Designing a minibinder against a bacterial BolA family protein

A tyrosine projects from a helix of the target, a bacterial BolA family transcriptional regulator, in a site rich in lysine and arginine and bordered by a β-strand. The starting binder, a 79-residue miniprotein, lays two strands and a loop across this site, with a helix alongside.

Target sequence: MNNYLNEIKKKISNKFDTEEVTIIDNSHKHQNHKTFKNNSYHLELRIKSDYLNGLPRIDAQKEIYKLLQEDLKSKIHALKITII

Starting binder: SPEEVELFGFLVLMVEDELGKVYSKAAGPIEEATEEDVEEAYEDLLEENRQNPGGTERVARRLRRVYERAMRRIRRRQQ

Predicted complex (target, then binder):
């Protein structure tokens, strides 16, 4: 896992008291046919958290997008989130 | 609303399956997301639905409505 993905994992774990966070990097499956770009991460997050599961389901998703909104503007092109 | 597609300036498709598992995919910033981005997100979530024990045709129909709302949002941007 590269430094950026480890940073994302730590942000999630620190914010939401998670039991488990898995990041799957699917960037290689979604690459453009053009030149390499810095904001081309395609990530899947699988998050196990009693805290997030205690929220209304949509609110739990919103909290994750809120935490990562700057990353979505810069380095994350696509983000899939599953709360376990 | 479980069919809302706009979060923090992003276009996001989101569903909850019959067992309470919630999964979502961001298709990009609302002003920049393409129809291809929405199609990819929709297909990924449909595949998740097929593979999950809580994934049913009812959930797939909800996902279709969310997809259609997202496509309408993109088309409205272009007017």
């Amino acid at each position: 896992m590269n430094n950026y993905l480890n940073e994302i994992k730590k942000k999630i774990s620190n914010k939401f008291d998670t039991e488990e966070v898995t990041i799957i990097d699917n960037s290689h499956k979604h690459q453009n046919h053009k030149t390499f770009k810095n904001n081309s991460y395609h990530l899947e997050l699988r998050i196990k958290s009693d805290y997030l599961n205690g929220l209304p389901r949509i609110d739990a998703q919103k909290e994750i997008y809120k935490l990562l909104q700057e990353d979505l503007k810069s380095k994350i092109h696509a983000l899939k989130i599953t709360i376990i | 609303s479980p069919e809302e597609v706009e979060l923090f300036g992003f276009l996001v498709l989101m569903v909850e399956d019959e067992l309470g598992k919630v999964y979502s995919k961001a298709a990009g910033p609302i002003e920049e997301a393409t129809e291809e981005d929405v199609e990819e997100a929709y297909e990924d979530l449909l595949e998740e639905n097929r593979q999950n024990p809580g994934g049913t045709e009812r959930v797939a129909r909800r996902l279709r409505r969310v997809y259609e709302r997202a496509m309408r949002r993109i088309r409205r941007r272009q007017q």

All structures and binding outcomes here come from prediction, and none has been measured. Each candidate makes one mutation in the reference, the best design so far, and is compared with it.

1. E16D shortens a glutamate in the binder's first strand that rests against target R57. Predicted binding is weaker, and the starting design remains the reference. The aspartate finds no lasting partner, the binder shifts, and its F10 loses touch with target Q69 and K73. The charge is the same, so the missing methylene probably leaves it short of the arginine.

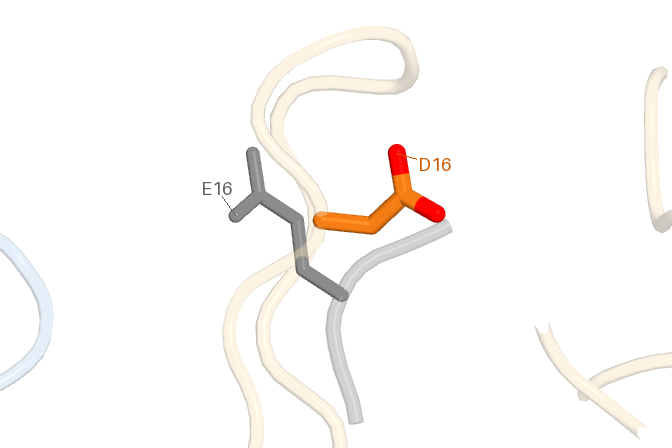
E16D, with the old binder laid onto the new pose and no target residue near enough to draw; close-ups show old side chains in gray, new ones in orange and target residues in blue. The close-ups each come from a single predicted structure, whose polar contacts are dashed; only those that persist from model to model count as bonds in the text.

2. S24W replaces a serine in the binder's second strand that hydrogen bonds to target Q61 and Y65 and lies against the tyrosine ring. The mutation is predicted to diminish binding sharply. No reliable arrangement of the complex emerges. An indole is probably too large for this spot, and it cannot reproduce the short reach of the hydroxyl.

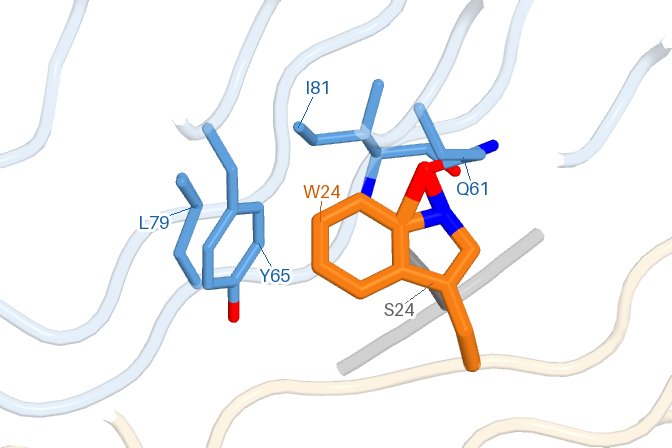
S24W with target Q61, Y65, L79 and I81.

3. E16M exchanges the binder glutamate beside target R57 for an uncharged chain of similar length. Predicted binding is much weaker, and the binder cannot be placed with confidence. Read alongside E16D, this suggests that the position needs both reach and a negative charge near the arginine, although the glutamate forms no modelled salt bridge.

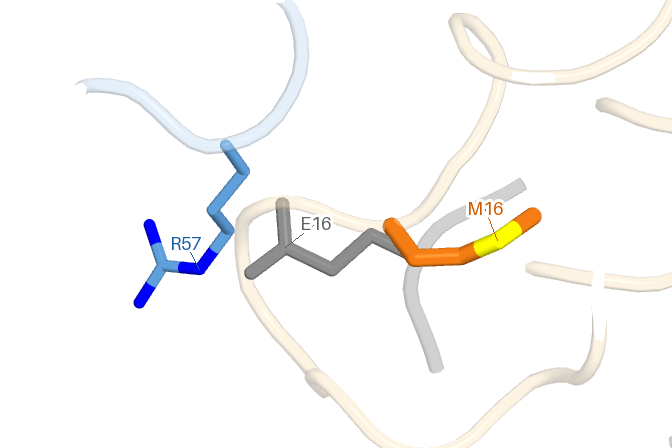
E16M laid onto the earlier design's pose, with target R57.

4. K21H alters a lysine in the binder's second strand that only grazes target T82. Predicted binding is essentially unchanged, so the reference stays. The histidine makes no persistent contact with the target. A residue this peripheral presumably has little to lose.

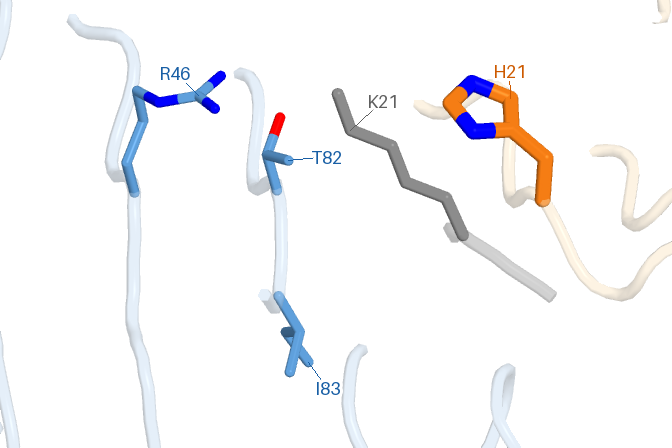
K21H with target R46, T82 and I83.

5. E16Y puts an aromatic ring in place of the binder glutamate that meets target R57. This is predicted to diminish binding greatly, and the complex has no dependable geometry. Tyrosine can stack against arginine in other settings, but here it seems no substitute for a long acidic side chain.

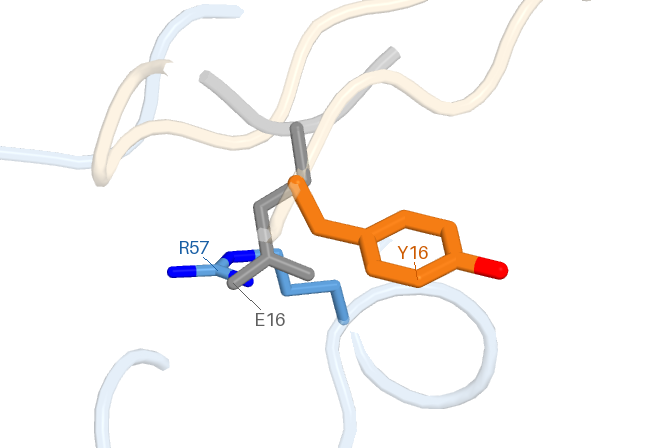
E16Y with target R57.

6. F10L changes a phenylalanine in the binder's first strand that sits against target Q69, L72 and K73. Predicted binding is stronger, and this candidate becomes the reference. Leucine keeps all three partners. Meanwhile, the binder's F8 gains a backbone hydrogen bond to target K73, and its E4 settles against target K62. A smaller hydrophobic group may fit this patch more easily and let the neighboring loop seat itself.

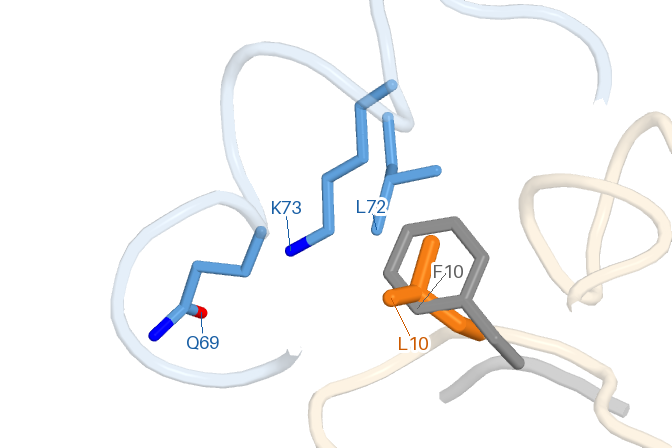
F10L with target Q69, L72 and K73.

7. P29Y replaces a binder loop proline that touches target K73. Predicted binding falls steeply. The tyrosine still meets K73, but the binder loses both the backbone hydrogen bond from F8 to that lysine and the contact of L10 with target Q69. The larger ring may disturb these neighbors, or the loop may depend on proline's rigidity.

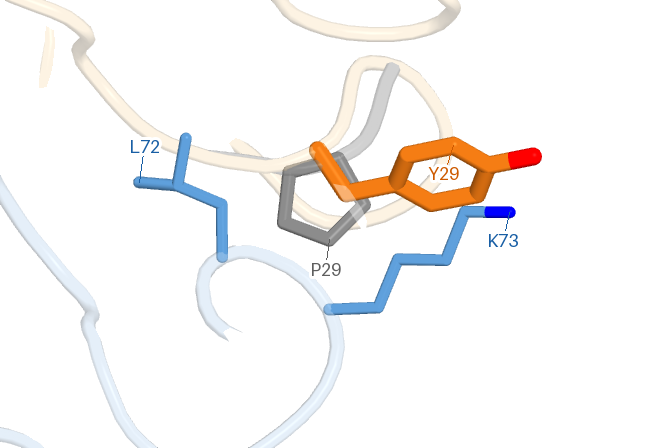
P29Y with target L72 and K73.

8. E48Y acts on the binder's helix, where the glutamate forms a salt bridge with target K80. The mutation is predicted to diminish binding. The ring lies against the lysine, but the ion pair is gone, as is the backbone hydrogen bond between binder F8 and target K73. Surface contact apparently does not repay the lost charge.

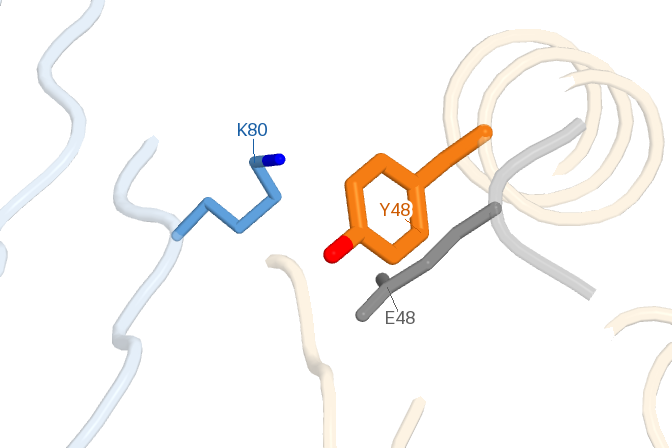
E48Y with target K80.

9. E48Q turns the same binder glutamate, the partner of target K80, into an amide of nearly identical shape. Predicted binding is weaker. The glutamine hydrogen bonds to K80 and binder D44 picks up a salt bridge to it, while several contacts along the target helix disappear. Because size hardly changes, this points more directly to the value of a negative charge at binder position 48.

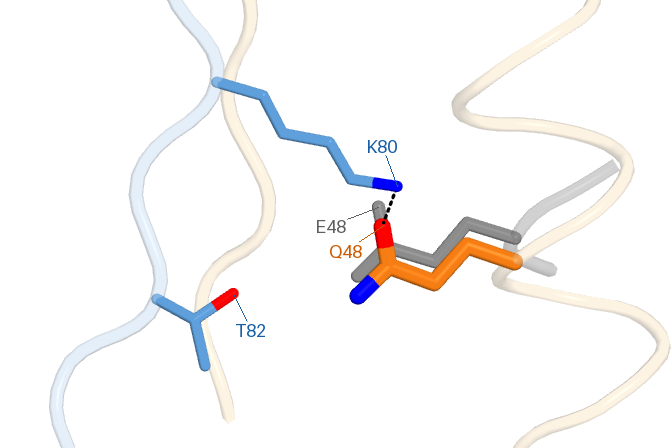
E48Q with target K80 and T82.

10. E48D shortens the binder's acidic partner for target K80 by one methylene. It is predicted to boost binding, and the reference now carries F10L+E48D. The aspartate keeps the salt bridge, binder D44 adds a second, and binder S24 gains a backbone hydrogen bond with target I81. The shorter acid plausibly lets both carboxylates share the lysine while the strands pair more fully. The same shortening weakens predicted binding at binder position 16, so the preferred length depends on the surroundings.

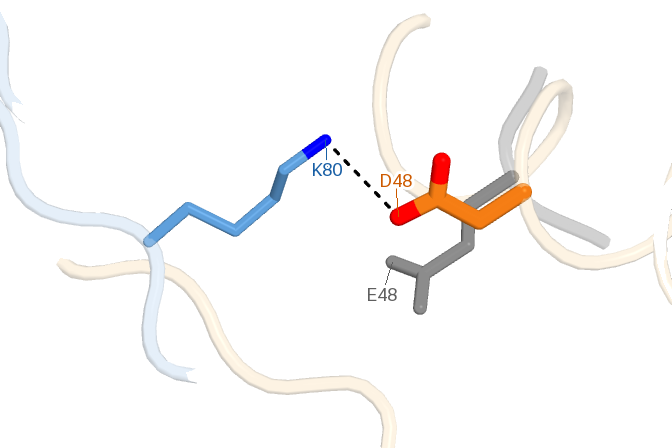
E48D with target K80.

11. D37S changes an aspartate in the binder's helix that touches target H77 and hydrogen bonds to it. Predicted binding is far weaker. The serine holds no stable contact with the target, and binder L10 comes away from target Q69. The carboxylate likely anchors this part of the helix to the histidine, which a shorter, neutral side chain cannot do.

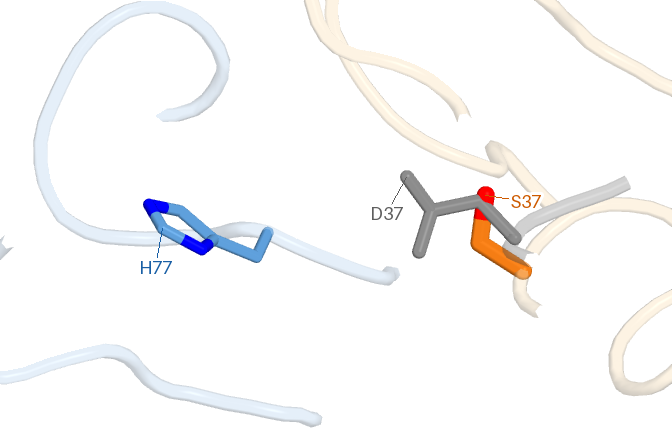
D37S with target H77.

12. V22E introduces a charge into the binder's second strand, where valine nestles among target R57, I58 and Q61. A large loss of binding is predicted, with no trustworthy placement of the binder. The nearby arginine might seem to invite an acid, but the valine covers isoleucine and the nonpolar stems of its neighbors, a setting where a carboxylate is probably costly to bury.

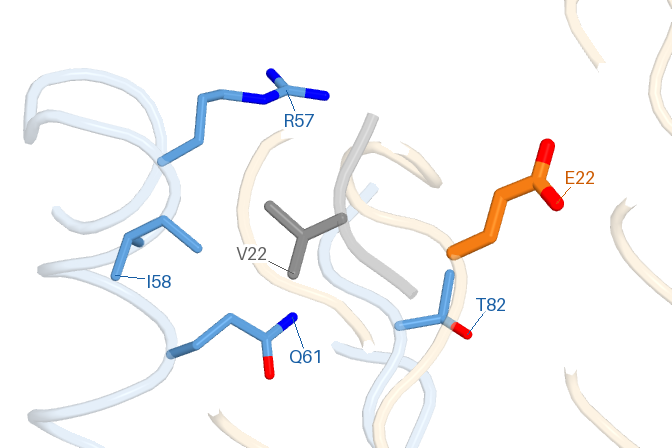
V22E laid onto the earlier design's pose, with target R57, I58, Q61 and T82.

13. D44L substitutes a hydrophobic residue for the binder helix aspartate that lies against target K80 and forms a salt bridge with it. This is predicted to diminish binding severely, and the docking becomes uncertain. The likely cause is the loss of one of the acids around the lysine, although leucine's extra bulk may contribute.

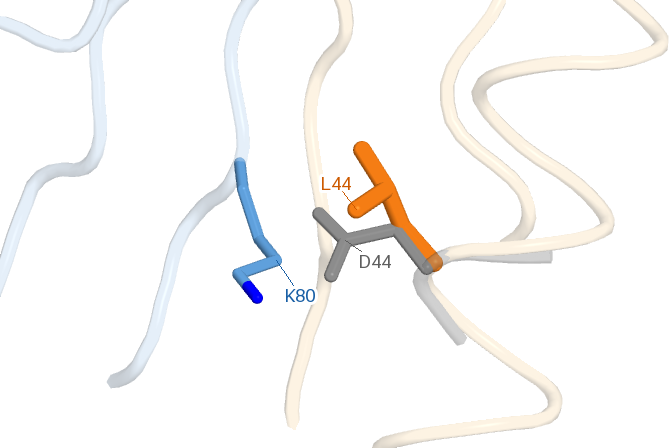
D44L laid onto the earlier design's pose, with target K80.

14. K25I replaces a lysine in the binder's second strand that runs alongside target K80 and hydrogen bonds through its backbone to target Y65. Predicted binding is stronger, making F10L+E48D+K25I the reference. Isoleucine preserves both interactions, and binder L45 and D48 now also press against K80, though the backbone bond from binder F8 to target K73 lapses. Removing a positive charge beside the target lysine probably relieves repulsion, and a β-branched residue also suits a strand.

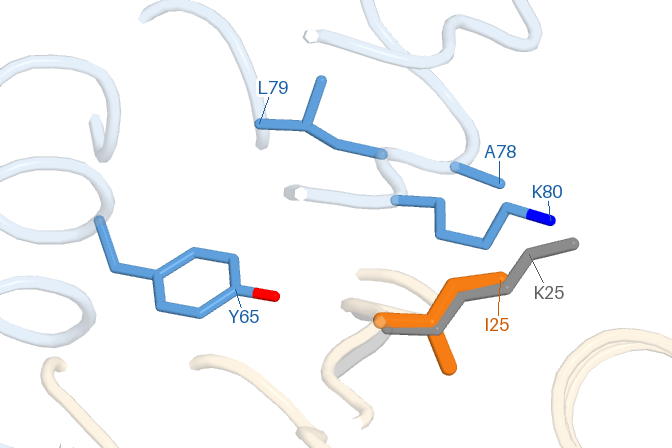
K25I with target Y65, A78, L79 and K80.

15. E36D shortens a glutamate in the binder's helix that hydrogen bonds to H33 in a target loop. Binding is predicted to stay about level, and the reference is retained. The aspartate has no regular partner, while binder E40 gains contact with target H30. The lost hydrogen bond seems to be worth little, or is offset nearby.

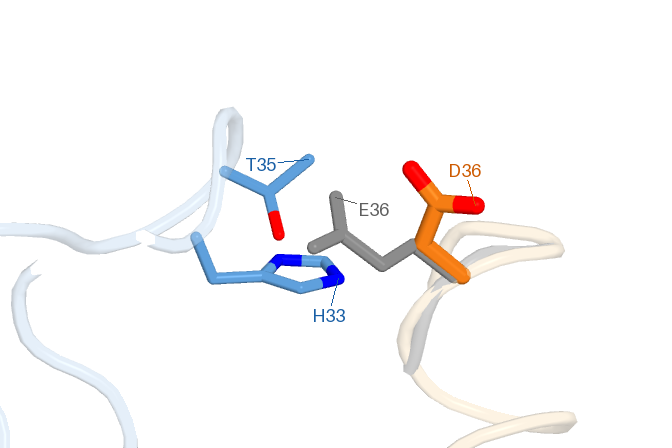
E36D with target H33 and T35.

16. S24D places an acid at the binder serine that hydrogen bonds to target Q61 and Y65 and pairs its backbone with target I81. Predicted binding drops markedly. The aspartate still bonds to Q61 and Y65, but the pairing with I81 is lost, along with backbone bonds from binder G20 to target R57 and from binder I25 to target Y65. Together with S24W, this suggests that only a small, neutral residue lets the strand lie close.

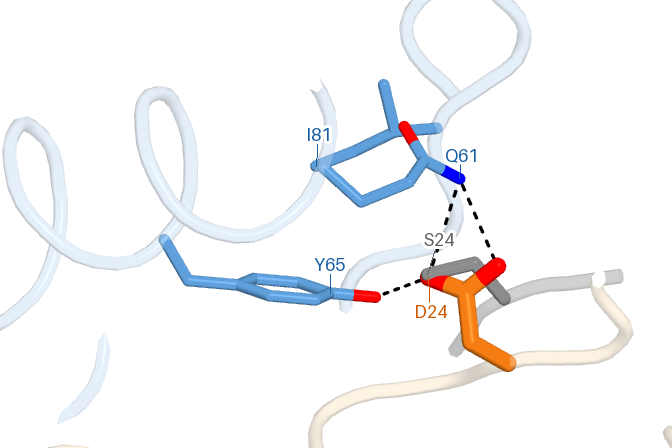
S24D with target Q61, Y65 and I81.

17. E36Y installs a ring where the binder glutamate hydrogen bonds to target H33. The mutation is predicted to diminish binding. The tyrosine leans on the histidine, but farther away binder E16 and V22 lose target I58, and binder M14 loses target Y65. Since E36D gives up the hydrogen bond at no evident cost, the added bulk or lost charge is the likelier cause.

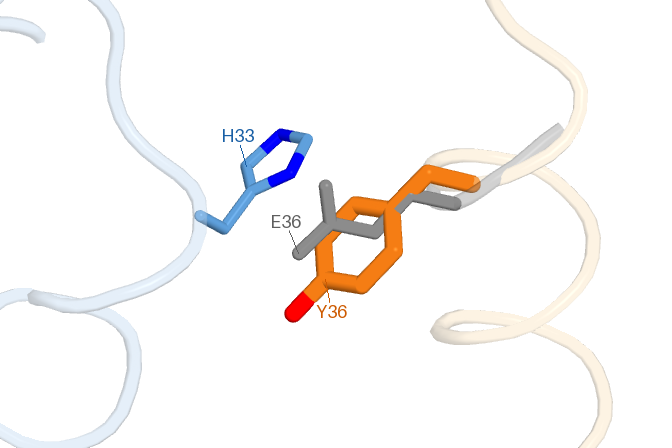
E36Y with target H33.

18. A27V enlarges an alanine in the binder's second strand that just brushes target H77. Predicted binding is about the same, and the mutation is not kept. Valine lightly touches target H77 and A78, while a few binder contacts with target Q61 and Y65 are lost or rearranged. The contacts do not clearly explain why these changes even out.

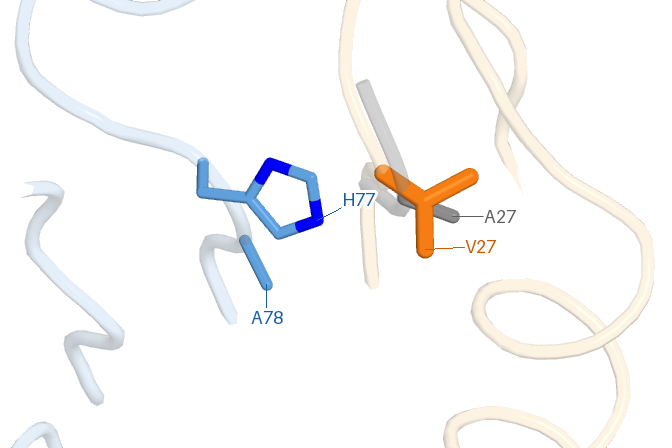
A27V with target H77 and A78.

19. E40Q neutralizes a glutamate in the binder's helix that hydrogen bonds to target H30 and H33. There is no appreciable change in predicted binding, so the reference stands. The glutamine rests against H30 without those bonds. Binder D44 also loses its salt bridge to target K80, while binder F8 and L10 gain contacts with target K73, which may compensate.

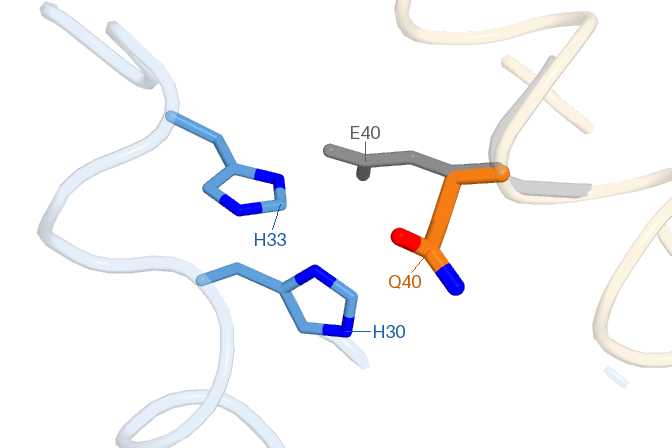
E40Q with target H30 and H33.

The best design overall is candidate 14, carrying F10L+E48D+K25I. Its predicted binding is much stronger than that of the starting binder, and its interface is modelled with confidence.

Final binder: SPEEVELFGLLVLMVEDELGKVYSIAAGPIEEATEEDVEEAYEDLLEDNRQNPGGTERVARRLRRVYERAMRRIRRRQQ

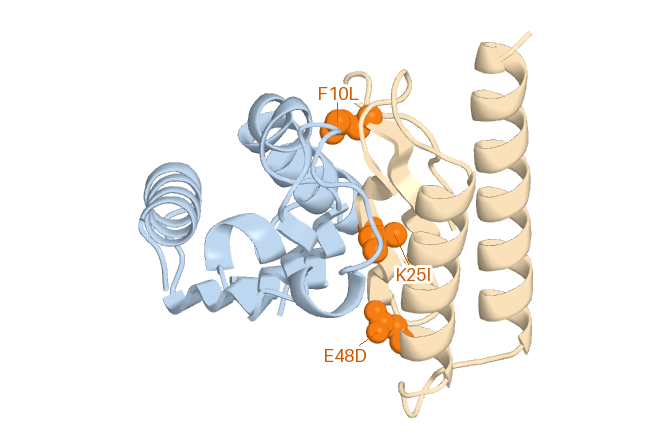
The whole final complex, with the target in pale blue, the binder in pale orange and side chains that differ from the start as orange spheres.

For this target, the predictions favor a binder strand that lies close to Y65 and pairs its backbone with target L79 and I81. Binder position 24 needs a small, neutral hydrogen bonder such as serine. Nonpolar side chains cover the target helix: valine at binder position 22 against R57, I58 and Q61, and leucine in preference to phenylalanine at position 10 against Q69 and L72. Binder F8, V12, M14 and A26 also surround target Y65, though no candidate tests them.

Around that core, the predictions favor acids of the right length: glutamate at binder position 16 for target R57, aspartate at 37 for target H77, and aspartates at 44 and 48 for target K80. That lysine is also better served by isoleucine than by another lysine at binder position 25. Proline is preferred to tyrosine at position 29, while binder positions 21, 27, 36 and 40 tolerate the modest changes tried.

The changes to avoid, by these predictions, are an acid at binder position 22 or 24, the loss of the acid at 16, 37, 44 or 48, and large aromatic rings at 16, 24, 29, 36 or 48.